# Mutations at the interface between a minibinder and aspartate kinase

Target sequence, aspartate kinase from Bdelloidea: MAKSATLTLDLLKENFVICRLSPSSSLPSWAFTGPFYSITKTNDELSIITMDNNQLPKDIQCERNWKCFKLLGPFPFDITGVLTSVLNPLAKADVGILAISTFDTDYVMVKDNNLQVAIDVLKQHGHTINV

Starting sequence of the 89-residue minibinder: GREVLKRERIREGKLTYRFMAVEDENGKVEVTARVYPNKGAVPVPIHFEFAAEIEAKDASDEELEKVFAEGRKFLREALKQAGLEELFQ

The site centres on the target strand running from Y37 to T42, flanked by L27, F32, L46 and the segment from I100 to Y107. The binder's fourth strand pairs with this strand through backbone hydrogen bonds from H47, E49 and A51, while its first helix covers the target's L27 and F32. All structures and binding effects described here are computed, and none is measured.

Each step is made from, and compared with, the template, meaning the best design so far. Mutations always refer to the binder.

## The paired strand and its neighbours

F48N+F74M is predicted to impair binding severely. In the template, F48 rests against the target's F32, Y37 and I39, and F74 against its L27, K41 and L46. The variant has no reliably modelled position on the target. Losing both rings plausibly removes much of the hydrophobic contact, although their effects cannot be separated here.

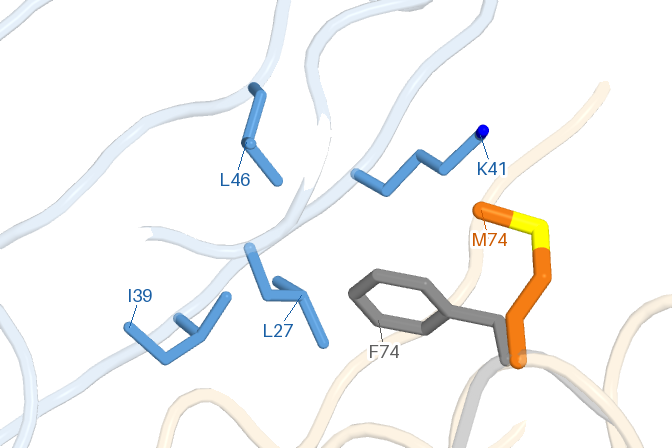
F74M, overlaid on the earlier pose near target L27, I39, K41 and L46, with the old side chain gray, the new one orange and target residues blue. Each close-up shows one of several predicted models, with close polar atoms joined by dashes; the discussion ignores those that don't recur across predictions.

In the F48A+A51R+F74P variant, the predicted hold on the target is far weaker, and the placement is again uncertain. Alanine cannot fill the space of a ring, proline tends to disrupt a helix, and arginine brings a long, charged side chain to where the binder pairs with target K41. Any of these could contribute.

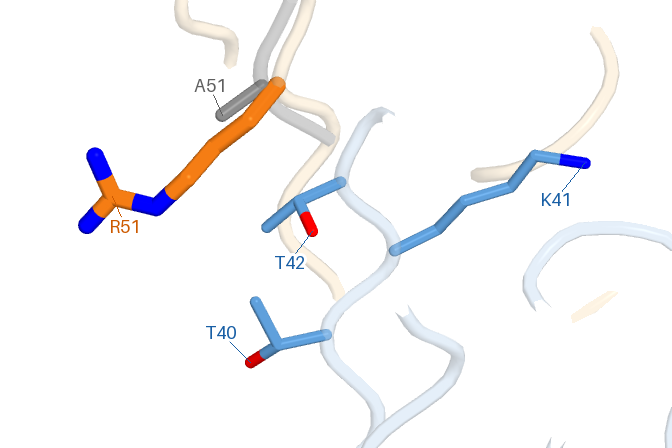
A51R, overlaid on the earlier pose beside target T40, K41 and T42.

Here K39P+I46T is examined. Predicted binding is essentially unaffected, and the template stays. Binder position 39 makes no stable target contact, and threonine at 46 touches target Y37 as isoleucine did. Nearby contacts shift: the binder's V44 leaves target P35 and Y37, while its P45 gives up Y107 to touch P35 and hydrogen-bond with the Y37 backbone. The binder's Q81 also gains a hydrogen bond to the backbone of target L27. These gains and losses may offset one another.

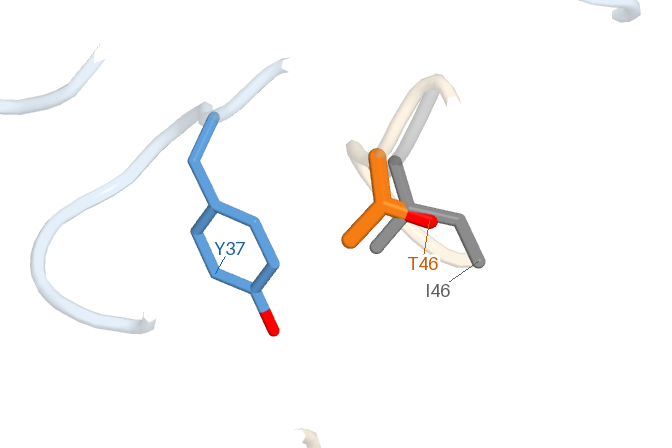
I46T beside target Y37.

A51I is predicted to improve binding, and this variant becomes the template. The backbone pairing with target K41 persists, and the larger side chain now reaches T40 and T42, while the binder's E49 loses contact with T40. Isoleucine suits a strand and can lie against the methyl groups of the threonines, which likely explains the gain.

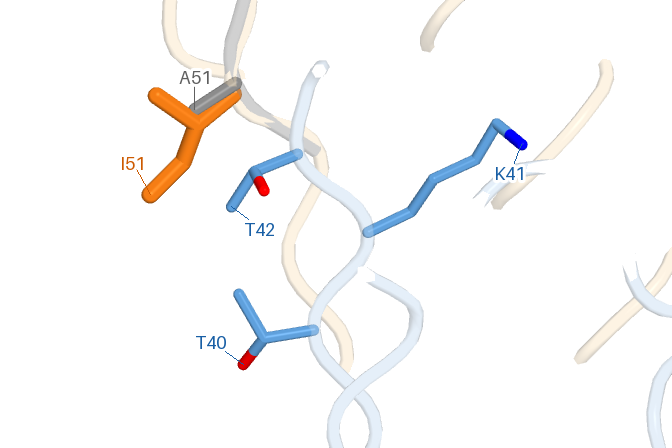
A51I with target T40, K41 and T42.

## The helix and the end of the strand

In the V67I+F74W+Q81A variant, the modelled hold is about the same, so the template is retained. Position 67 has no lasting target contact. Tryptophan at 74 meets target I39 and K41, whereas phenylalanine met L27, K41 and L46, and the binder's E77 loses L27. Alanine at 81 still touches target L27 and F32, suggesting that glutamine's amide is dispensable there.

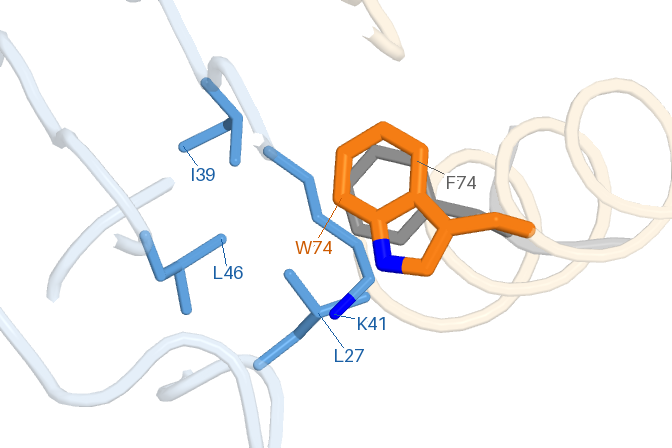
F74W among target L27, I39, K41 and L46.

Here F50P+F74M+Q81L is examined. Predicted binding is greatly diminished, with no dependable bound structure. The template's F50 lies against target K41, between binder residues that pair with the target backbone. Proline lacks a backbone NH and could distort this strand, although the accompanying mutations in the helix may share responsibility.

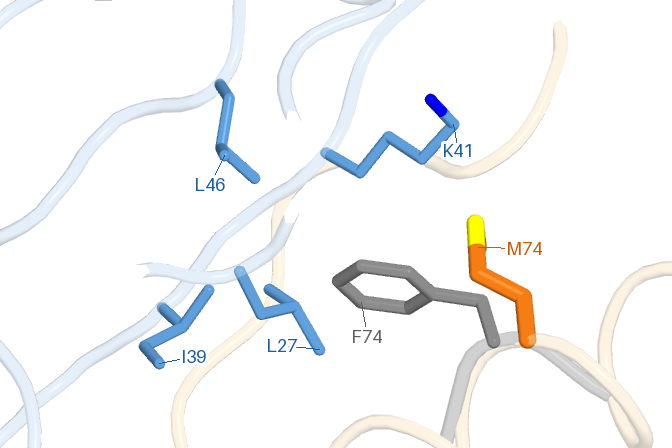
F74M, overlaid on the earlier pose near target L27, I39, K41 and L46.

E53T is expected to make little difference to binding and is not adopted. The hydrogen bond to target N43 comes from the binder's backbone and survives the substitution, so the side chain appears to matter little.

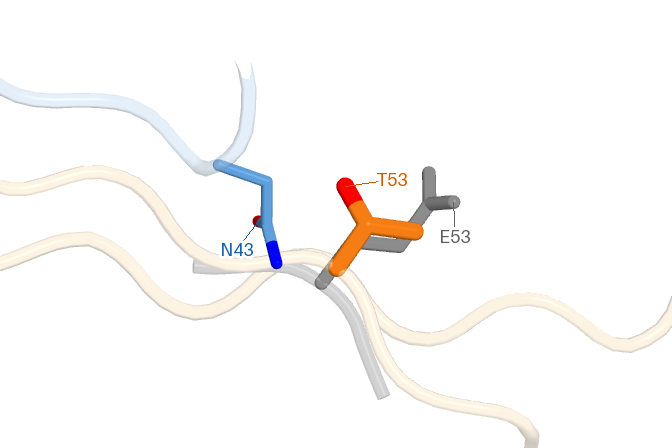
E53T beside target N43.

In the I51L+E77R variant, the computed hold is effectively unchanged, and the template stays. Leucine preserves the contacts with target T40 and T42 and the pairing with K41, and the binder's E49 regains T40. Arginine at 77 touches target L27 as glutamate did, presumably through its hydrocarbon portion, so the charge seems unimportant.

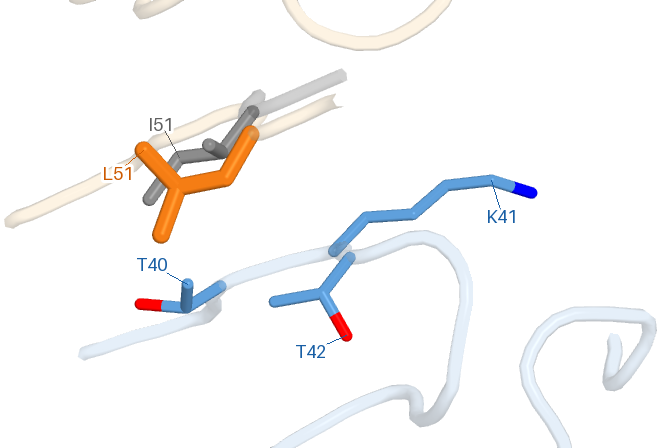
I51L with target T40, K41 and T42.

## The strand's contacts from F32 to N43

Here F48Y+I51V+A52Q is examined. Predicted binding falls sharply, and the variant cannot be placed with confidence. Tyrosine adds a hydroxyl to the ring lying against target F32, Y37 and I39, where it may lack room or a hydrogen-bond partner. Valine also shortens the side chain over target T40 and T42, while position 52 only grazes N43 in the template. The cause is not isolated.

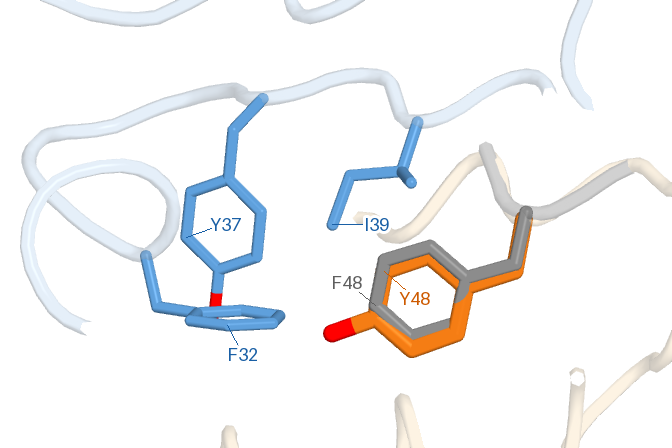
F48Y with target F32, Y37 and I39.

F48Y+E49R+A82G is predicted to impair binding severely, again leaving no trustworthy bound structure. Arginine changes the charge at a position paired with target I39 and K41, and glycine removes the methyl group that touches target F32. Sharing F48Y with the preceding step casts suspicion on the hydroxyl, but that mutation is not tested alone.

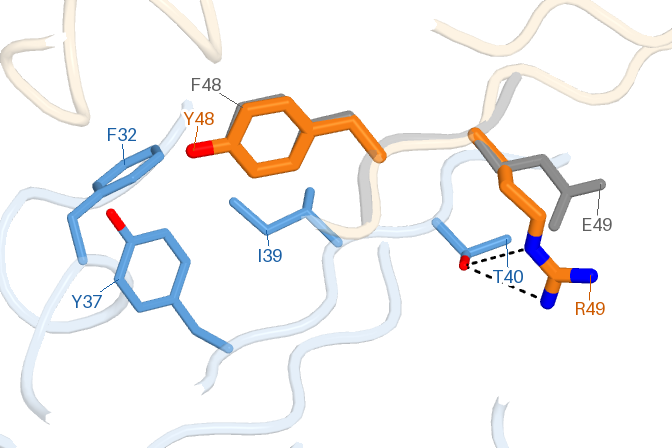
F48Y+E49R near target F32, Y37, I39 and T40.

## Where strand and helix meet the target

In the I46F+F74W+A78V variant, the predicted hold is stronger, and all three mutations enter the template. Phenylalanine at 46 keeps the contact with target Y37, and tryptophan at 74 again settles on I39 and K41. Alanine at 78 only brushes target L27 and F32, whereas valine packs against both and reaches I39. The binder's H47 loses target F36, and its E77 largely loses L27. Fuller hydrophobic packing is a reasonable explanation, but no single mutation can be credited.

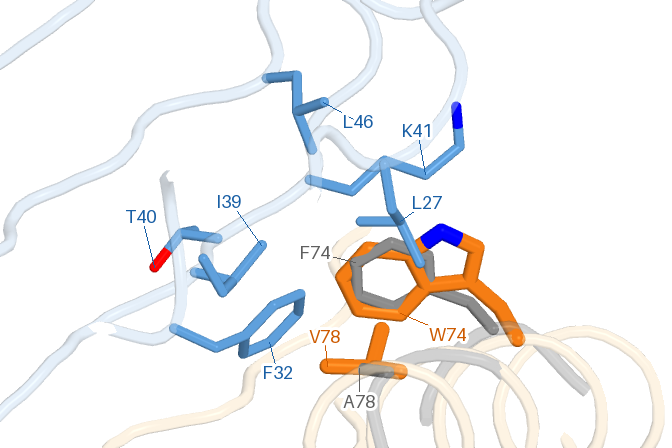
F74W+A78V among target L27, F32, I39, T40, K41 and L46.

Here F46Q+F48D+Q81R is examined. Binding is predicted to be much diminished, and no reliable arrangement emerges. Polar groups replace the rings on target Y37, and aspartate would face F32 and I39 with a charge that is costly to bury. Arginine adds another charge beside target L27 and F32. Any of these mismatches may contribute.

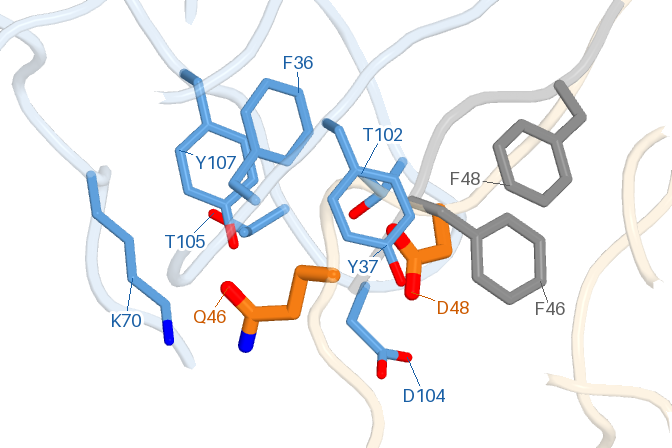
F48D+F46Q, overlaid on the earlier pose, with target F36, Y37, K70, T102, D104, T105 and Y107.

## The margins and centre of the interface

Y36F+E77R is expected to leave binding much as it is, and neither mutation is kept. The binder's ring at 36 contacts target F103 with or without its hydroxyl. Position 77 scarcely reaches target L27 as either glutamate or arginine.

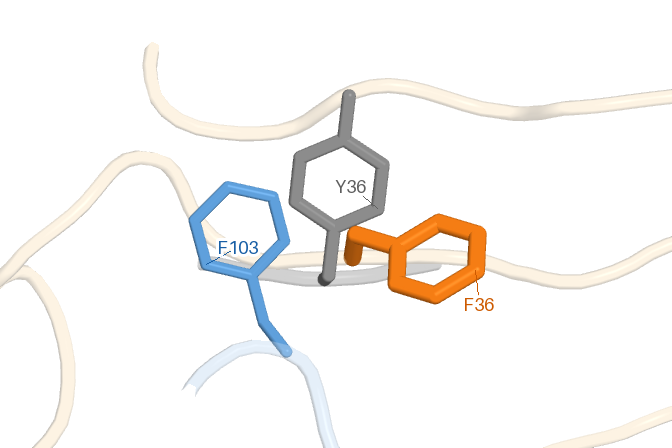
Y36F beside target F103.

In the V44T+Q81A variant, the modelled hold is stronger, making it the new template. Threonine, similar in shape to valine, keeps the contacts with target P35 and Y37, and alanine keeps those with L27 and F32. The binder's P45 gains contact with target T102. These small changes do not clearly explain the improvement, and Q81A has already appeared in a combination with no predicted benefit.

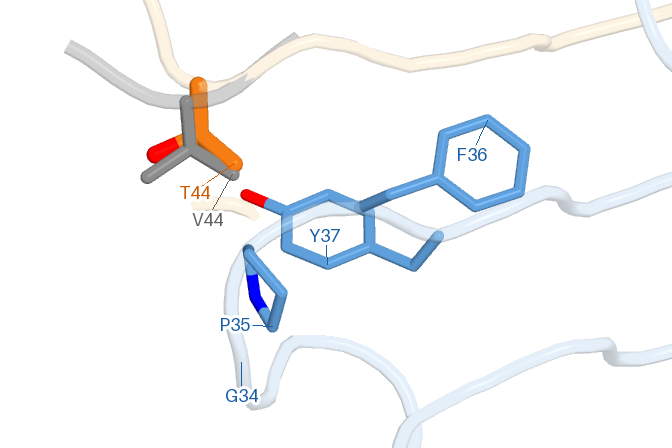
V44T near target G34, P35, F36 and Y37.

Here A52K+G71A+F88L is examined. Predicted binding is largely unaffected, and the template stands. Lysine at 52 only skims target N43, as alanine did, and binder positions 71 and 88 make no persistent target contact before or after.

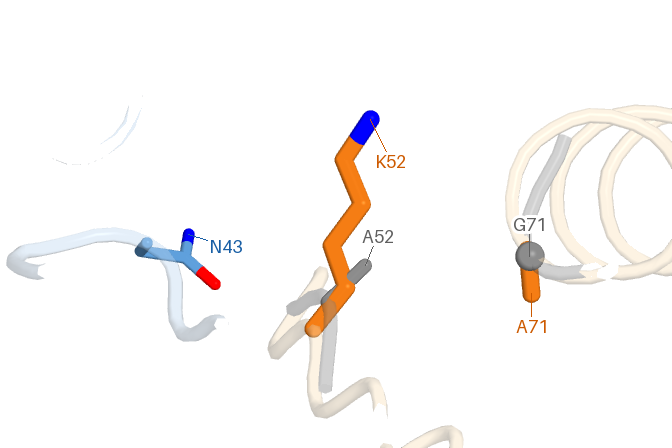
A52K+G71A, with target N43.

Y36I+E49A is predicted to impair binding and is not carried forward. Isoleucine still touches target F103. Alanine keeps the backbone pairing with target I39 and K41 and touches T40, while the binder's P45 loses T102. A flat ring may suit F103 better, or glutamate may offer favourable electrostatics near K41, but the contacts do not settle the question.

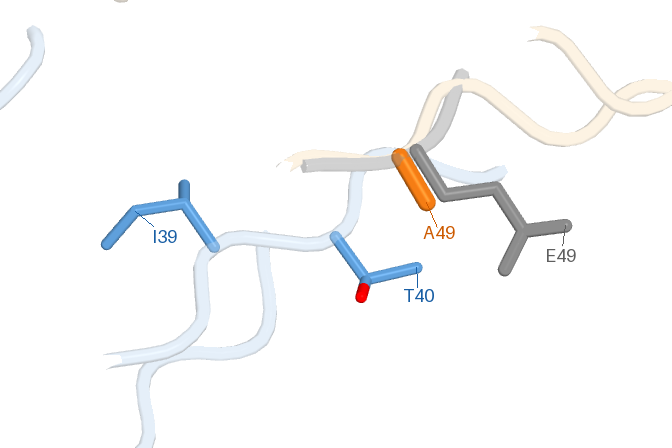
E49A beside target I39 and T40.

In the F48N variant, the predicted hold is far weaker, and the template is retained. Phenylalanine packs against target F32, Y37 and I39, whereas asparagine loses F32 and hardly reaches the others. This mutation alone is enough for a large loss, most likely because a short, polar side chain leaves the hydrophobic patch unfilled.

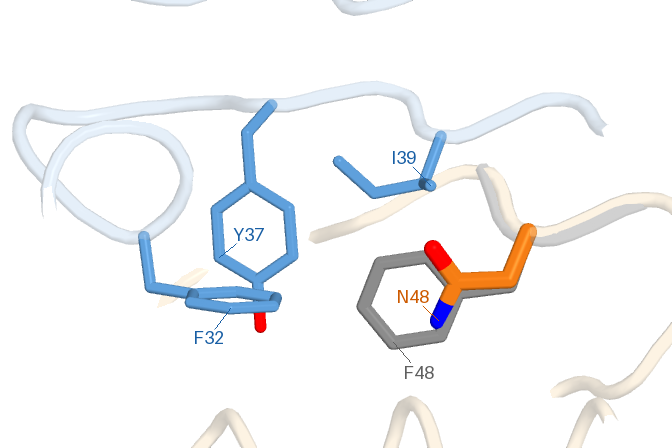
F48N with target F32, Y37 and I39.

## The resulting interface

The best design carries V44T+I46F+A51I+F74W+A78V+Q81A. It is predicted to bind far better than the starting design, with a confidently modelled interface.

Its sequence is: GREVLKRERIREGKLTYRFMAVEDENGKVEVTARVYPNKGAVPTPFHFEFIAEIEAKDASDEELEKVFAEGRKWLREVLKAAGLEELFQ

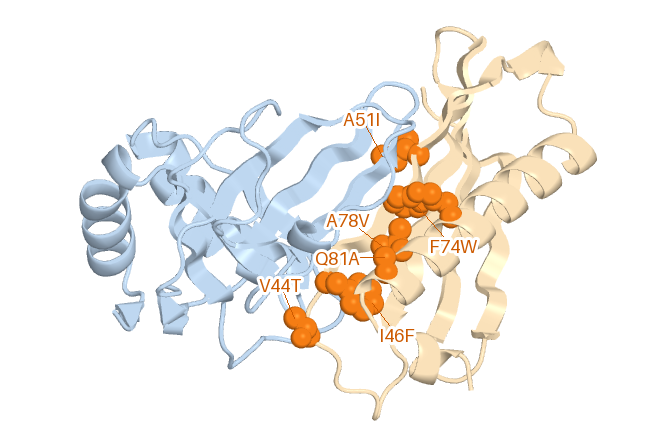
The final complex, with the target pale blue, the binder pale orange and side chains that differ from the start as orange spheres.

The predictions favor a binder strand paired with the target's Y37, I39 and K41 through the backbone of positions 45, 47, 49 and 51. They favor phenylalanine at binder position 48, against target F32, Y37 and I39: every variant replacing it fares much worse, though only asparagine is tested alone. At position 51, isoleucine is preferred to alanine over target T40 and T42, and leucine appears to serve as well.

Around this centre, the favored combination places the binder's F46 on target Y37, its T44 on P35 and Y37, and its W74 on I39, K41 and L46. Compact nonpolar residues at binder positions 78, 81 and 82 cover the target's L27 and F32 patch. An aromatic ring at binder position 36 appears to suit target F103, while positions 52, 53 and 77 tolerate the substitutions tried. The predictions argue against small, polar or charged residues at 48 and, less conclusively, against tyrosine there or proline within the paired strand or the contacting helix.